The target was a Rieske domain-containing protein from Aeromonas.

Target sequence: MSDIKEETLQSEPGAWHRVCELAALPEQAGRSAWLEGRVLALFRLGEHVYALDGVDPLAGVAVLGRGLVGDAGGEPVVASPLYKQRYALMDGRCLDDPALSVACWPVRLDGGEVWVQLG

Starting minibinder sequence: QSMEEFLASRYKMIEEQRPKVRAAQLKIYREKGVKFESEAAMESEADAFAAEAFNPGEWIVAPDQ

The predicted pose of the binder on its target:
Amino acid sequence: MSDIKEETLQSEPGAWHRVCELAALPEQAGRSAWLEGRVLALFRLGEHVYALDGVDPLAGVAVLGRGLVGDAGGEPVVASPLYKQRYALMDGRCLDDPALSVACWPVRLDGGEVWVQLG
Amino acid sequence: QSMEEFLASRYKMIEEQRPKVRAAQLKIYREKGVKFESEAAMESEADAFAAEAFNPGEWIVAPDQ
């Protein structure tokens, strides 16, 4: 069985998971992704990919990957397709409500493939 | 962790989310006063929005492991 050592003893970095080819992600847009029993939202802006939790915390539903990618003062954001609140792609904070945030995960591009570290 | 459990989990997530998205979109249409030709037209648009949000062909699915 799993010998994942003690998450409770220290914060161990999670495993890296191969998700898709970069070419599968539309430019300046997002996609919902199912990875390891979770819904994520992946956003491609040029050579950069960002990974957020797919659940819009205001509505409690997994629509964030369908959000509108945009820019707020030079910072890349995604607007929820439901209530339009904006989340920063780099750290998941909500620009419109400081009580809201979404988890974000490290992304690595390797050989044209997108990898995400969960945990 | 079997392929069967993976597919069942994905399917269940879609089934649970789609009606929630539909309900949320209807609530927004009513709150914002968006005009439609009829209530049936409004519901049809919310159905289309929810179906598009969870179109399986547009999801990226990474198998476990």

All structures and outcomes here were computed, and none was checked by experiment.

The first variant carried F49->V + E52->F in the binder's second helix, where F49 had rested against target L82 and E52 had formed a salt bridge with target R66. Modeling suggested that the pair loosened binding relative to the starting sequence. No reliable bound arrangement emerged, so the contacts could not explain the loss.

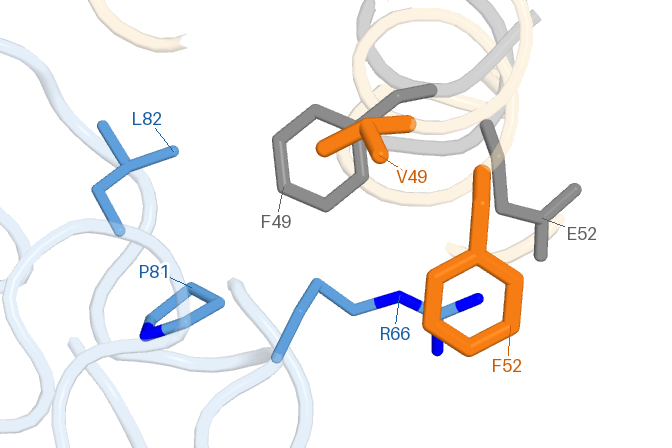
Binder substitutions F49->V + E52->F near target R66, P81 and L82, with old side chains gray, new ones orange and target residues blue. In every panel, a dashed line is a polar contact in that particular model; the description keeps to bonds found in a majority of the models.

In K20->F + A62->I, binder K20 had touched target V61, while binder A62 had touched target V19 and shared a backbone hydrogen bond with target W34. The substitutions left the predicted hold looser than that of the parent sequence, the best design so far. The binder could not be placed with confidence, and either larger side chain may have been responsible.

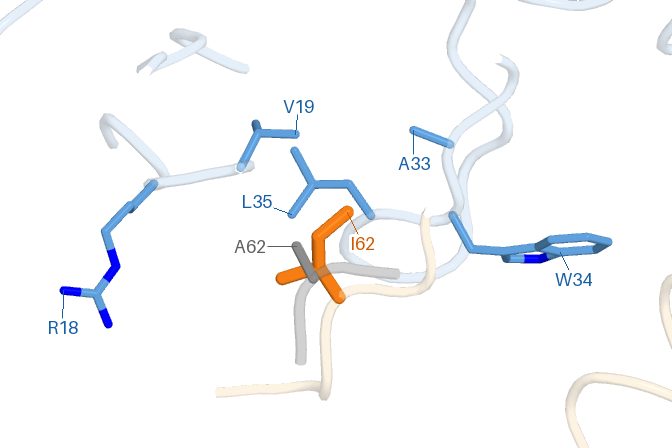
Binder A62->I near target V19, W34 and L35.

Next came I28->V + F54->M. In the first helix, I28 had contacted target L82 and Y83; in the second, F54 had grazed target A62. The pair greatly improved predicted binding and was carried forward. V28 kept both partners, M54 settled against target A62, and binder A24 and F49 gained target V61 and V63, respectively. Slimmer side chains may have let the helices sit closer, although neither substitution was tested alone.

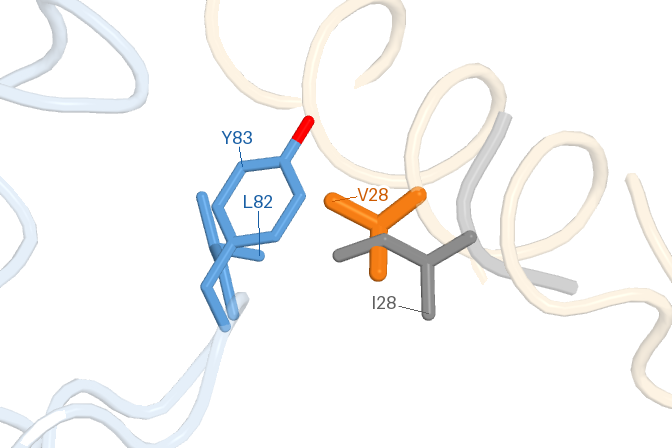
Binder I28->V beside target L82 and Y83.

K32->R replaced a first-helix lysine that had brushed target Y83. Compared with the parent sequence, the variant showed a loss of predicted affinity. R32 hydrogen-bonded to the backbone of target Y83, but binder A24 lost target V61, suggesting that the new bond came at the expense of fit elsewhere.

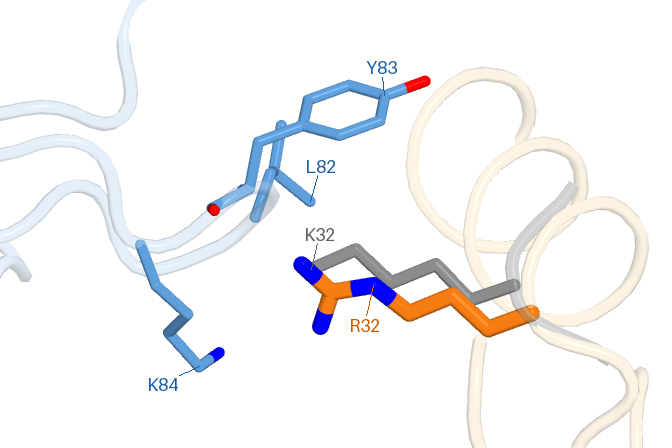
Binder K32->R near target L82, Y83 and K84.

K27->M altered another first-helix lysine at the fringe of target Y83. Checked in silico, it looked like a downgrade. M27 remained peripheral, and binder A24 and F49 lost target V61 and V63. Gains around target W34 apparently did not compensate.

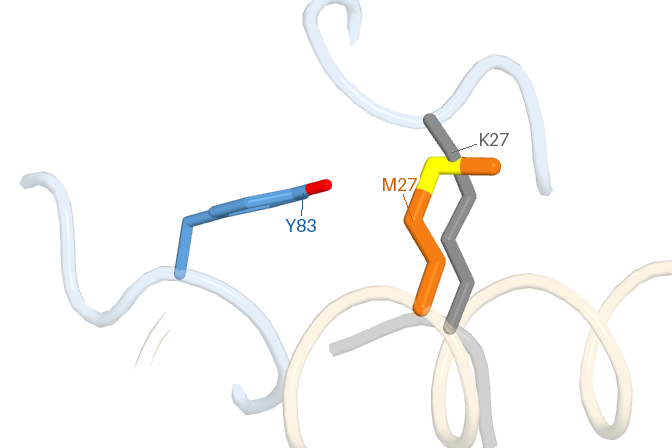
Binder K27->M beside target Y83.

A53->G removed a second-helix methyl group that had lightly touched target V63 and R66. The modeled complex suggested much looser binding than with the parent sequence. G53 made no lasting contact, and binder V21 and F49 lost target V61 and V63. Glycine's flexibility probably unsettled the helix.

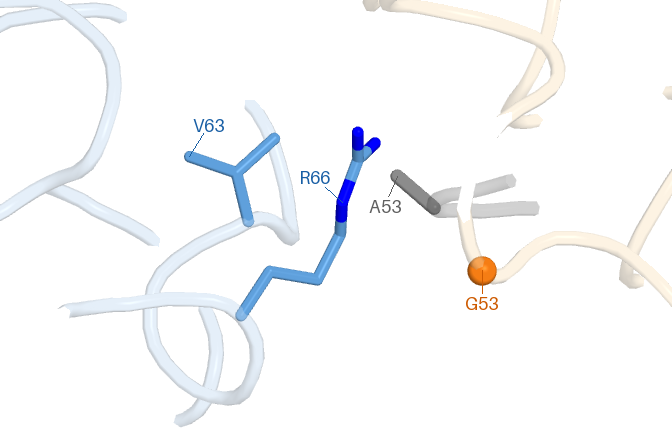
Binder A53->G near target V63 and R66.

A62->V + D64->P changed the binder's tail, where A62 had met target V19 and W34, and D64 had lain near the similarly charged target E36. The pair left the predicted hold about as it was and was not retained. V62 kept the backbone bond and added target L35, while P64 removed the charge conflict. Losses elsewhere, including binder E58's salt bridge to target R31, may have offset these gains.

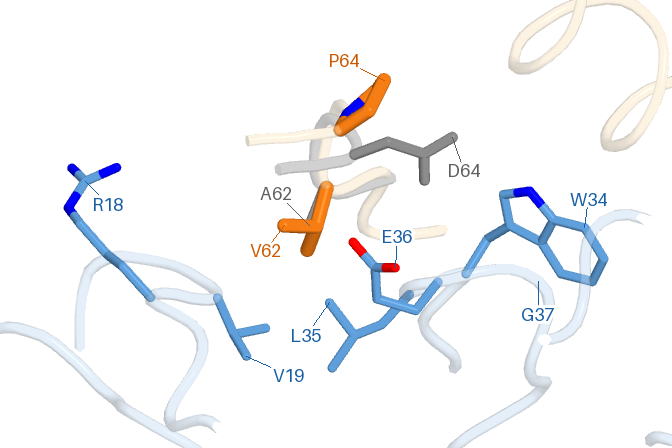
Binder A62->V + D64->P near target V19, W34, L35 and E36.

V21->Y enlarged a first-helix residue that had nestled against target V61 and V63. It sharply worsened predicted binding relative to the parent sequence. No dependable complex was obtained, plausibly because a space suited to valine could not accept a tyrosine ring.

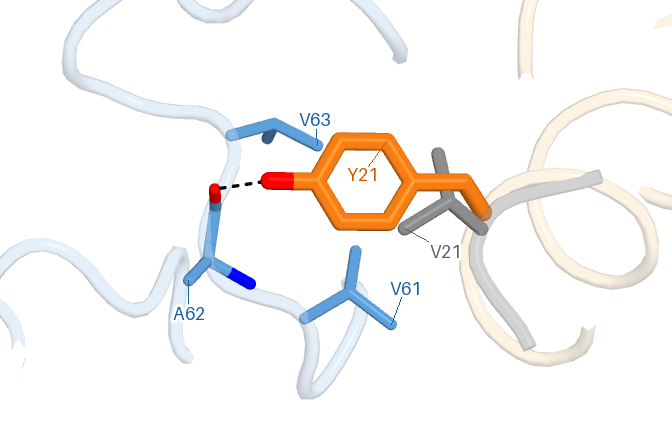
Binder V21->Y near target V61, A62 and V63.

A53->Y put a ring where alanine had skimmed target V63 and R66. Against the parent sequence, this variant showed a large loss of computed affinity. Y53 lay against target R66 and P81, but binder F49 lost target V63, as it had with glycine. Alanine seemed to support the helix without crowding its neighbors.

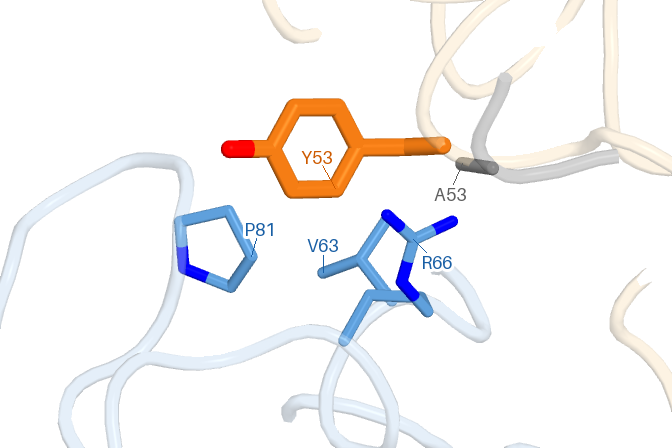
Binder A53->Y near target V63, R66 and P81.

W59->L shrank a tail residue that had covered target S32, A33 and V39. In silico, it looked like a major downgrade. L59 kept the first two partners but no longer reached V39, and binder E58 lost its salt bridge to target R31. Spanning these strands probably required tryptophan's broad surface.

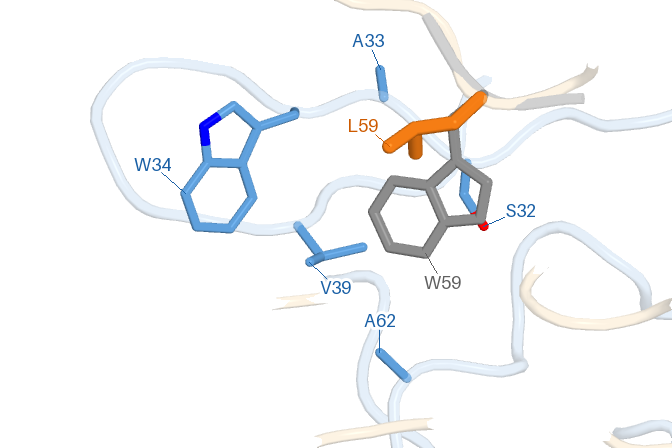
Binder W59->L near target S32, A33 and V39.

In R10->K + F49->L, binder R10 had leaned on target W34, and F49 on target V63, P81 and L82. The model suggested looser binding than with the parent sequence. K10 still met the tryptophan, whereas L49 had no persistent partner. This pointed to the missing phenyl ring, although the variant did not separate the two effects.

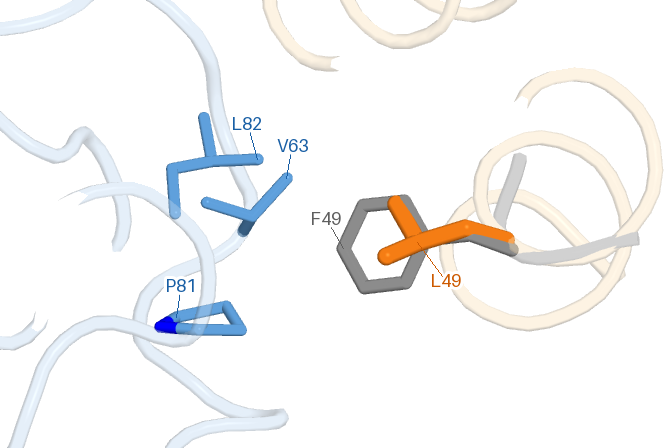
Binder F49->L near target V63, P81 and L82.

E58->S + Q65->V replaced two tail residues: E58 had formed a salt bridge with target R31, and Q65 a backbone hydrogen bond to target E36. The pair left the predicted hold tighter and entered the parent sequence. S58 only grazed target R31 and S32, and V65 made no stable contact. However, binder F6 and S9 engaged target W34, and binder D64's unfavorable approach to target E36 was absent from this model, so the benefit may have been indirect.

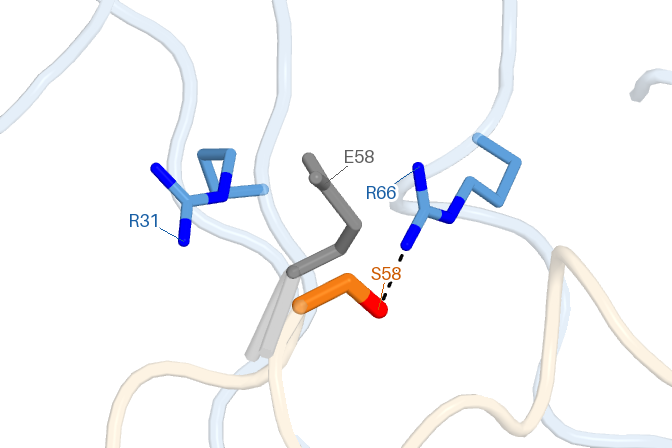
Binder E58->S near target R31 and R66.

S58->E restored glutamate where serine had brushed target R31 and S32. It tended to leave predicted binding alone, and serine stayed. E58 made a backbone hydrogen bond to target R31 without recovering the salt bridge. This indifference suggested that the preceding gain owed more to Q65->V.

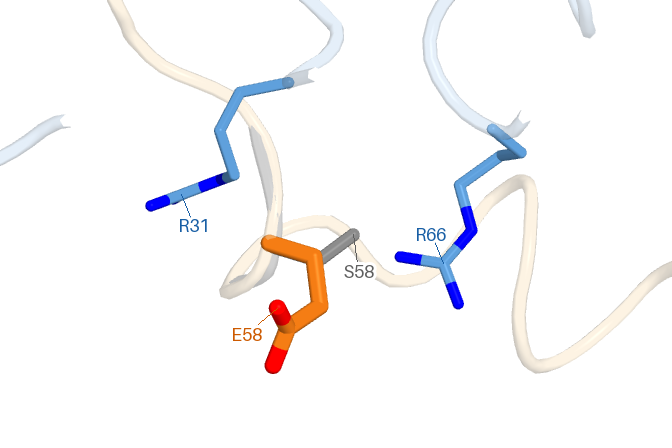
Binder S58->E near target R31 and R66.

R10->F exchanged the first-helix arginine lying against target W34. Compared with the parent sequence, the variant showed a gain in predicted affinity and was carried forward. F10 kept that contact, and binder I60 additionally reached target V19. An aromatic ring probably complemented the tryptophan better than a flexible, charged chain.

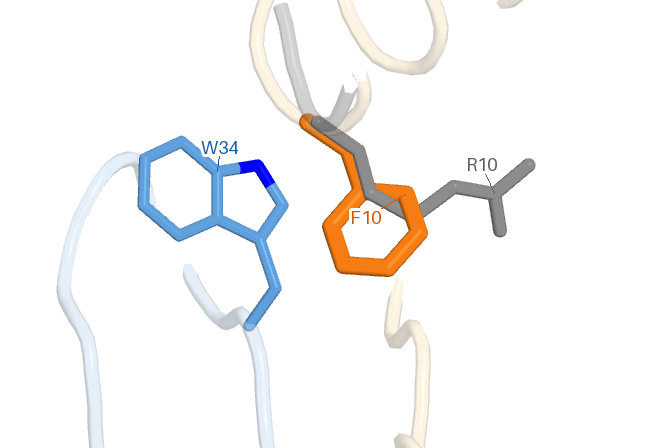
Binder R10->F beside target W34.

S9->M + E52->Y replaced a serine hydrogen-bonded to target W34 and a glutamate paired with target R66. Checked computationally, it looked like a wash, and the parent sequence stood. M9 scarcely reached the tryptophan, while Y52 lay along target R66 and made a backbone hydrogen bond to it. Binder A53 and S58 also bonded to that arginine, perhaps balancing the lost interactions.

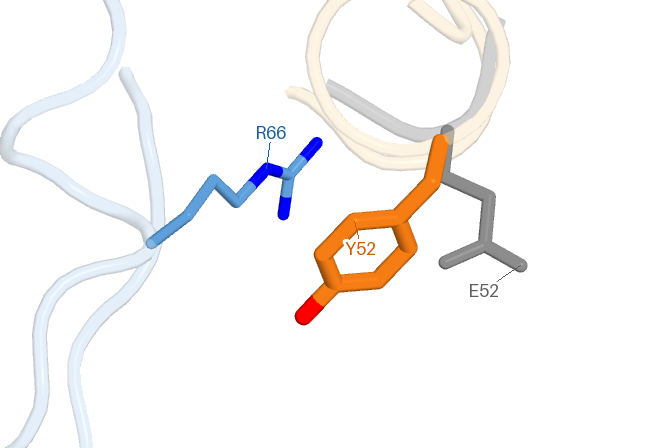
Binder E52->Y beside target R66.

G57->E added a side chain at a loop position in marginal contact with target R31. The modeled complex suggested essentially unchanged binding, so glycine was kept. E57 remained marginal and formed no salt bridge, presumably lying too far out to use its charge.

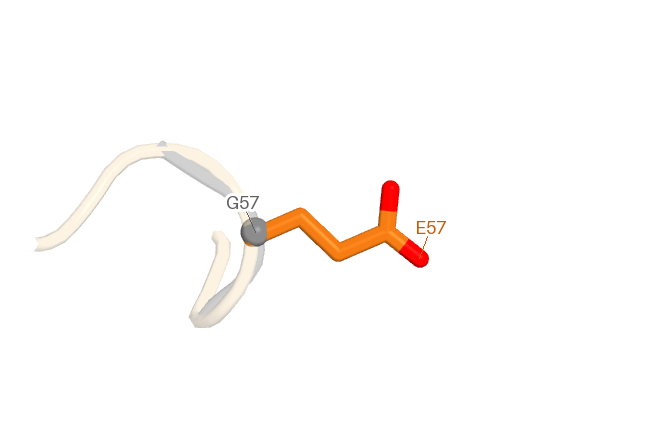
Binder G57->E, with no target residue close enough to be drawn.

In F10->H + E52->D, binder F10 had contacted target W34, and E52 had paired with target R66. The substitutions left the predicted hold much as it was and were not adopted. Both interactions survived, suggesting that another ring and a shorter acid could fill the same roles.

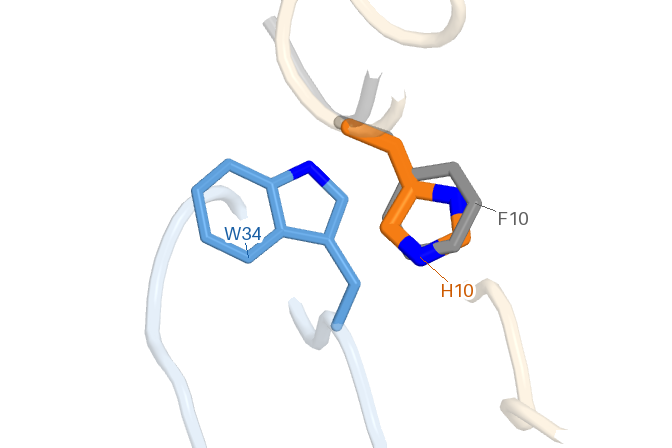
Binder F10->H beside target W34.

The best design overall carried R10->F + I28->V + F54->M + E58->S + Q65->V. It had a confidently modeled interface and was predicted to bind far better than the starting sequence.

Final sequence: QSMEEFLASFYKMIEEQRPKVRAAQLKVYREKGVKFESEAAMESEADAFAAEAMNPGSWIVAPDV

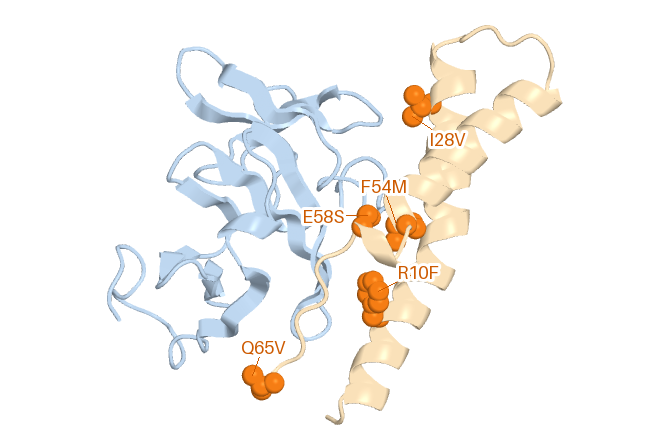
The final complex, with the target pale blue, the binder pale orange and side chains that differ from the start as orange spheres.

The predictions favored a binder that fitted two target surfaces. Against the loops bearing target V61, V63, P81, L82 and Y83, they favored compact V21, alanine at 53 and aromatic F49, with V28 and M54 beneficial as a pair. Along the target's strands, they favored broad W59 and a ring at binder position 10 facing target W34, while binder I60 and A62 supplied backbone hydrogen bonds. Binder position 52, facing target R66, accepted either acid or tyrosine in some combinations, and positions 57 and 58 gained nothing from added negative charge. The clearest changes to avoid were a bulky ring at 21 or 53, glycine at 53 and a smaller side chain at 59; both variants that shrank F49 also fared worse, though each carried a second substitution.